User: The target is a DUF771 domain-containing protein from Ligilactobacillus agilis: MDLTVNVDDSHIVELIKREVDKQVKDDLTGITWSFDEFRRYCCGGKARAWVELFVINRFKDEIGDWYVPSSGRGTKIIIFAKPAKEWMEENRNRIDWKRRLPR

The starting nanobody, numbered sequentially: DVQLQASGGGSVQAGGSLRLSCVASQNDVFSYAAGWYRQVPGSQRERVALIAGSRTDYAGSVEGRFTISRDNAKNSIYLQMNNLKPEDSAVYYCRAGSYLKYWGQGTQVTVSS

In silico complex, binder last:
């Protein structure tokens, strides 16, 4: 780090850093995620089976703009990060995060 | 509306090669995500190859034989198909634009023994 920050500027520097980190982290244009990344970034690291059942399958008719399923021949799930994040932020209250997988 | 025009299909003997092309009517259609799908009658379209961001993904049955590429200057994507097998016979469709919203018209590939 070539920059130094004094104590008087720490509040301003922290606010700027948060805004830069928010914008860098929120600027997902052109970014795709693996399913594991989606689970980590949007689903609190819930298990693959949990997310498939209670998010993907539950909302399958709504998420086609950002969820690209595998075709079952070795292809991978691809998530369009920006619309996925936006959908999850708008719809997180429709997901029962305390639900348990059936035995 | 975005128009996608796929071409390059045809008949070829097993072991042969074909190169499919897809041209878009608008710029930047292929810059985010683009791919090739195929369909035999009575089945769903299956994904064959996809470019998505920095990722490239292939179906296991074509990996090592097919290569997707993108030429943004020509507003095109391609599918180079080598060592073709009769199982590769299908109608091939390109897909792109706005989170893969748009489909091209199909181009028939027929591989004979």
């Amino acid at each position: 780090m070539d920059l130094t920050v004094n104590v008087d500027d720490s509040h301003i520097v922290e606010l700027i850093k948060r805004e830069v980190d928010k914008q860098v982290k929120d600027d997902l244009t052109g970014i795709t995620w693996s399913f594991d990344e989606f689970r980590r970034y949007c689903c609190g690291g819930k298990a693959r089976a949990w997310v498939e059942l209670f998010v993907i399958n539950r909302f399958k008719d709504e998420i086609g703009d950002w969820y690209v399923p595998s075709s079952g021949r070795g292809t991978k799930i691809i998530i369009f990060a920006k619309p996925a994040k936006e959908w999850m932020e708008e719809n997180r209250n429709r997901i029962d995060w305390k639900r348990r997988l059936p035995r | 509306d975005v128009q996608l025009q796929a071409s390059g299909g045809g008949s070829v003997q097993a072991g042969g090669s074909l190169r499919l092309s897809c041209v878009a009517s608008q710029n930047d259609v292929f810059s985010y995500a683009a791919g090739w799908y195929r369909q035999v009658p009575g089945s769903q379209r299956e994904r064959v190859a996809l470019i998505a961001g920095s990722r490239t993904d292939y179906a296991g049955s074509v990996e090592g034989r097919f290569t997707i590429s993108r030429d943004n200057a020509k507003n095109s994507i391609y599918l180079q198909m080598n060592n073709l097998k009769p199982e590769d016979s299908a109608v091939y469709y390109c897909r792109a634009g706005s989170y893969l919203k748009y489909w091209g018209q199909g181009t028939q590939v027929t591989v004979s023994s």

All structures and binding effects here are computed, not measured.

Does Y58→S in CDR2 with Y99→W in CDR3 weaken binding?

Advisor: Yes, predicted binding falls sharply, leaving no reliable pose. The binder's Y58 only grazes target G74 and T75, but its Y99 rests against target F80 and P83. Tryptophan may be too bulky there, though either mutation could be responsible.

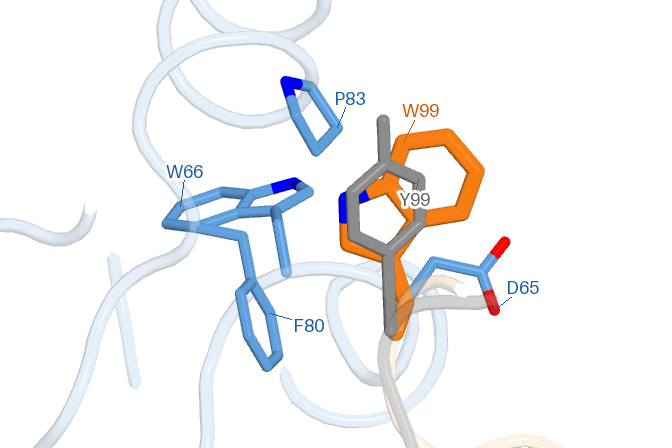
Y99→W near target F80 and P83, with the old side chain gray, the new one orange and target residues blue. Here and below, any dashes link polar atoms that lie close in one sampled model; some don't hold up in repeat predictions, and the text doesn't count them.

User: With G53→S and D57→E in CDR2, would the nanobody lose its grip?

Advisor: Yes, its modelled grip loosens greatly, and its placement becomes uncertain. G53 skims target G30 and T32, while D57 lies against target T75 and K76, hydrogen-bonding to the K76 backbone. The longer glutamate might overshoot that bond.

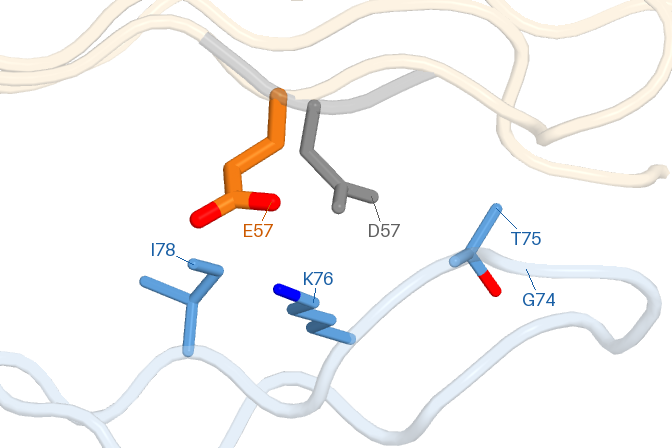
D57→E beside target T75 and K76.

User: Would you keep or drop G53→P with R55→L, also in CDR2?

Advisor: Drop it; predicted binding suffers, with no dependable pose. R55 hydrogen-bonds to target T32, contacts W33 and S34, and forms a salt bridge with E37. Leucine's side chain cannot make those polar links, and proline may constrain the loop.

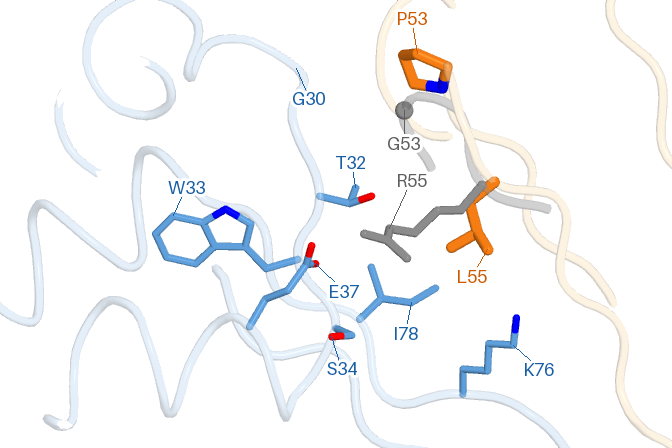
R55→L and G53→P near target G30, T32 and E37.

User: Does G53→K with A59→Q in CDR2 improve complementarity?

Advisor: Yes, predicted binding improves, and this candidate becomes the parent. K53 meets target G30 and hydrogen-bonds to the T29 backbone. Q59 settles against target R73 and T75, which alanine hardly reaches. The longer side chains together seem to outweigh a lost backbone hydrogen bond between binder A52 and target T32.

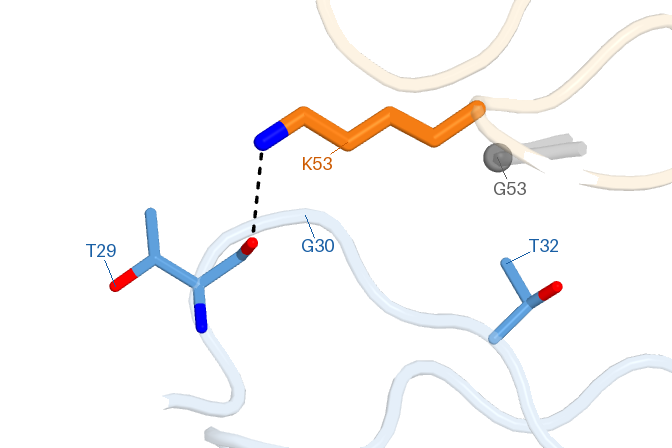
G53→K beside target T29, G30 and T32.

User: Does R55→Q with Y99→D weaken binding?

Advisor: Yes, severely in the prediction, which finds no convincing pose. Glutamine cannot keep the salt bridge to target E37, and aspartate brings a charge to the nonpolar F80 and P83. Either could be costly.

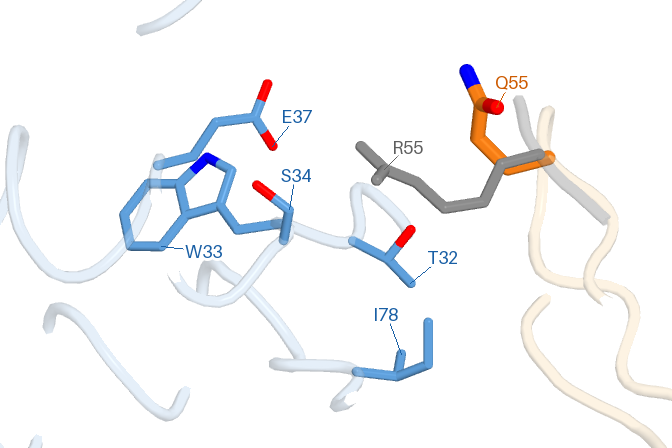
R55→Q, overlaid on the parent's pose, near target T32 and E37.

User: Would Y32→G in CDR1 with Q59→A loosen the grip?

Advisor: Yes, the computed grip is far looser and the pose unresolved. Glycine removes the ring lying on target T29 and G30, and alanine shortens the reach toward R73 and T75. Since the starting design docks with A59, I suspect the glycine more.

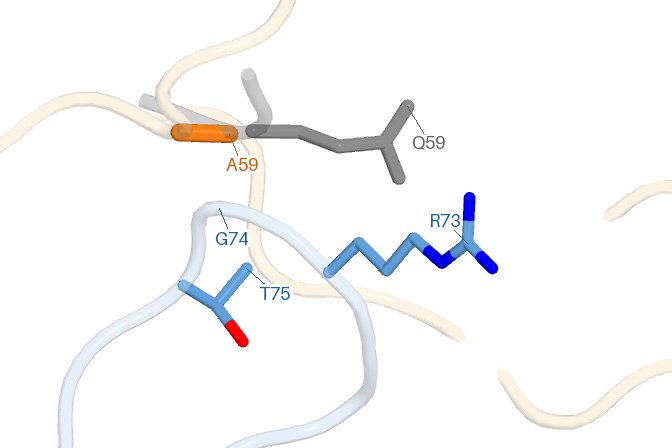
Q59→A near target R73 and T75.

User: Keep or drop Y32→I with D57→Y?

Advisor: Keep it as the new parent; predicted binding improves. I32 retains contact with target T29 but not G30. Y57 trades aspartate's contacts with target T75 and K76 for a hydrogen bond to T32 and packing on I78. Binder R47 and L50 also reach I78, and E46 presses against target R73.

Binder K53 and R55 each lose a hydrogen bond, and L100 leaves target V68, but better burial of the hydrophobic I78 plausibly compensates.

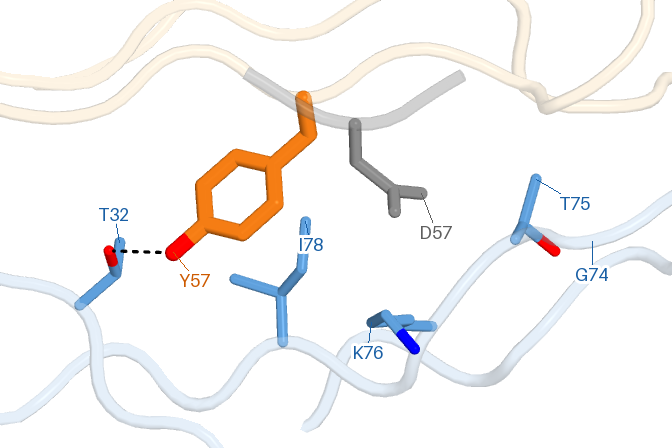
D57→Y among target T32, K76 and I78.

User: Does A52→V with Q59→E, both in CDR2, improve complementarity?

Advisor: No, predicted binding is much worse, without a trustworthy pose. A52 just brushes target G30 and T32, where a branched valine may not fit. Glutamate might seem suited to target R73, which Q59 touches, but any benefit is invisible in this pair.

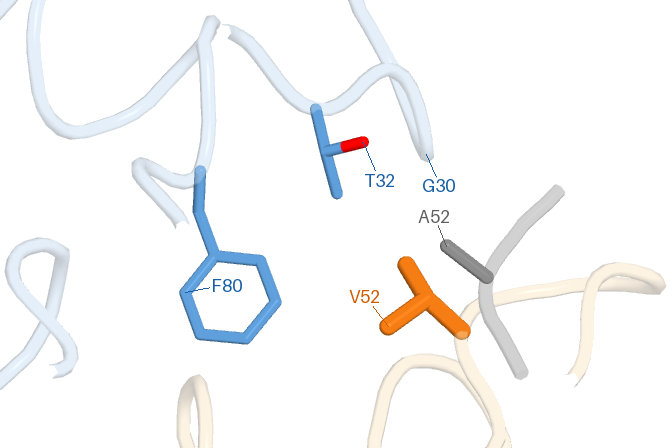
A52→V near target G30 and T32.

User: Does I32→L with S54→V in CDR2 weaken binding?

Advisor: No, it is predicted to strengthen binding, making this the parent. L32 covers target G30 as well as T29, and binder Y99 gains a hydrogen bond to the G30 backbone. V54, like serine, only grazes target I31. The contacts suggest leucine's shape helps, though it is not tested alone.

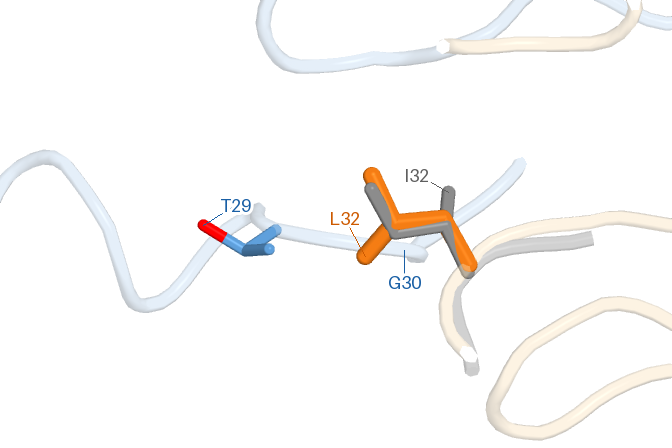
I32→L beside target T29 and G30.

User: Would Y57→F with Y99→N cost the nanobody its grip?

Advisor: Yes, the modelled grip slackens greatly, and no clear pose emerges. Phenylalanine lacks the hydroxyl for hydrogen-bonding to target T32. Asparagine lacks the ring that covers target F80 and P83, and is probably too short to reach G30.

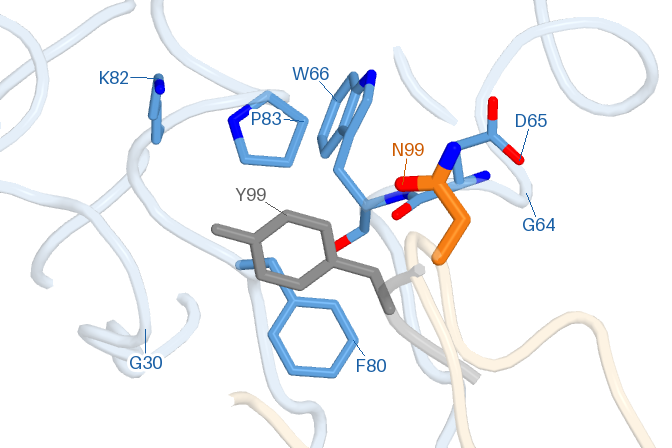
Y99→N, overlaid on the parent's pose, near target G30, F80 and P83.

User: Would you keep A52→F with Y99→F?

Advisor: Drop it; predicted binding suffers badly and the pose is uncertain. F99 keeps a ring but cannot make tyrosine's hydrogen bond to target G30. F52 may crowd target G30 and T32, so this does not prove the hydroxyl essential.

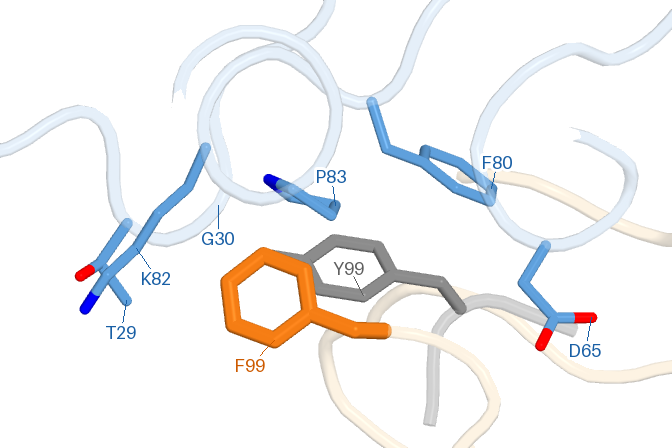
Y99→F near target G30, F80 and P83.

User: Does A52→S with Y57→D improve the fit?

Advisor: No, computed binding is far worse. S52 gains packing and a hydrogen bond with target T32, but D57 loses tyrosine's hold on T32 and I78, only skimming T75, K76 and I78. Binder K53 and Y99 also lose their hydrogen bonds to target G30. Aspartate serves in earlier parents, but this arrangement seems to rely on the ring.

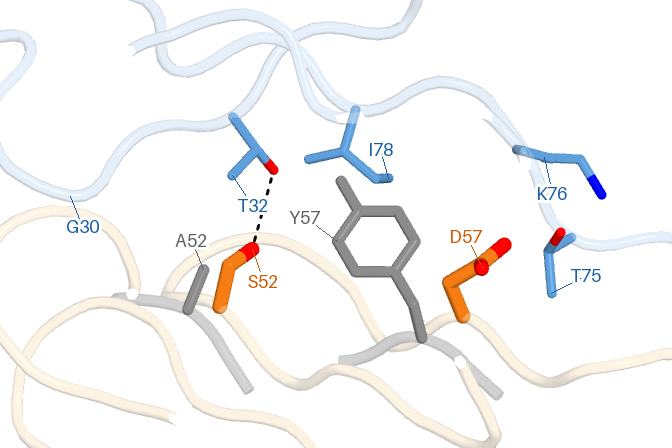
Y57→D and A52→S near target G30, T32 and I78.

User: Does R55→Y with Y99→K weaken binding?

Advisor: Yes, predicted binding drops steeply, with no settled pose. Tyrosine offers target E37 no positive charge, while lysine replaces the flat ring on target F80 and P83 with a flexible, charged chain.

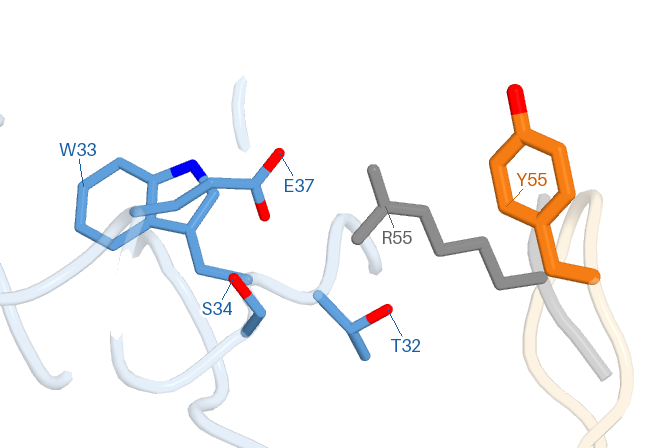
R55→Y, overlaid on the parent's pose, near target T32 and E37.

User: Would V54→I with Y57→R loosen the grip?

Advisor: Yes, markedly in the model, which cannot place the binder reliably. V54 scarcely contacts target I31, so the likelier cause is arginine, which brings positive charge near target I78 and K76 where tyrosine's ring fits.

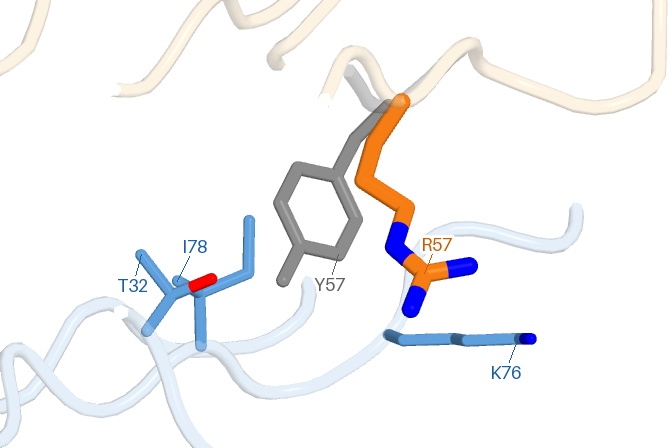
Y57→R near target T32, K76 and I78.

User: Keep or drop R55→E with Y99→T?

Advisor: Drop it; expected binding is much poorer, with no credible pose. Glutamate would face target E37 with a like charge, and threonine is probably too small to span target G30, F80 and P83.

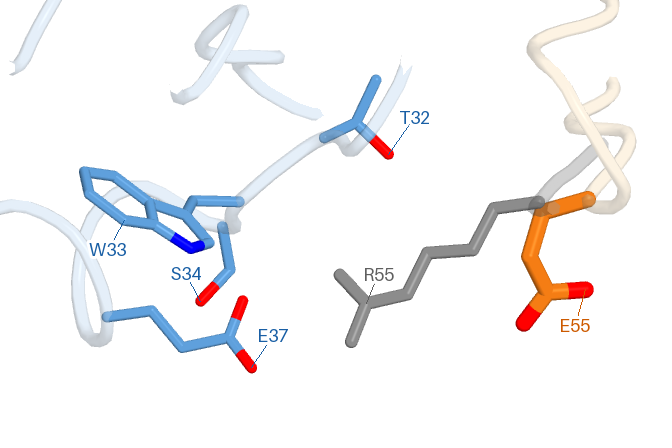
R55→E, overlaid on the parent's pose, near target T32 and E37.

User: Does A52→R with K53→V improve complementarity?

Advisor: No, predicted binding worsens greatly and the pose is unclear. Arginine may overfill the space by target G30 and T32. K53 rests on G30 and shares a backbone hydrogen bond with it, which valine could keep in principle, though its branching might shift the loop.

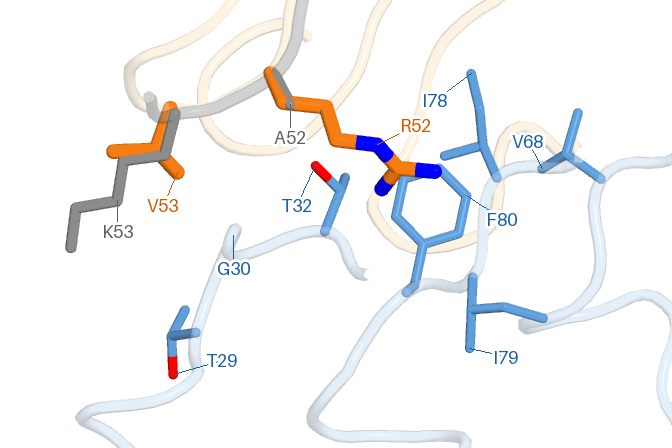
K53→V and A52→R near target T29, G30 and T32.

User: Which design is best overall, and what does this target want?

Advisor: The best carries Y32→L, G53→K, S54→V, D57→Y and A59→Q. It has a confidently modelled interface and far better predicted binding than the start: DVQLQASGGGSVQAGGSLRLSCVASQNDVFSLAAGWYRQVPGSQRERVALIAKVRTYYQGSVEGRFTISRDNAKNSIYLQMNNLKPEDSAVYYCRAGSYLKYWGQGTQVTVSS

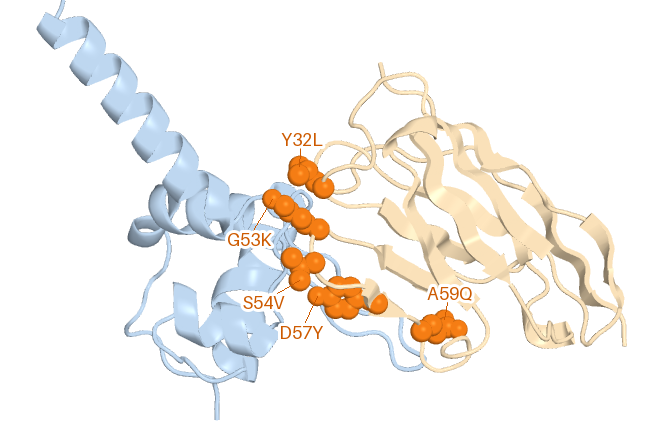
The final complex, with the target pale blue, the binder pale orange and side chains differing from the start as orange spheres.

The predictions favor tyrosines at binder positions 57 and 99, each combining packing with a hydrogen bond: Y57 with target I78 and T32, and Y99 with F80, P83 and G30. They also favor arginine at 55 for target E37, leucine at 32 and lysine at 53 along the T29–G30 loop, and glutamine at 59 against R73 and T75.

Several unmutated binder residues support these. Framework E46 forms a salt bridge with target R73, and framework R47 hydrogen-bonds to target P69, S71 and K76. L50 covers target I78, while A33 and L100 cover F80.

The predictions argue against bulk at binder position 52, glycine at 32, and replacing R55, Y57 or Y99. Because every candidate pairs two mutations, these preferences for single positions remain inferences.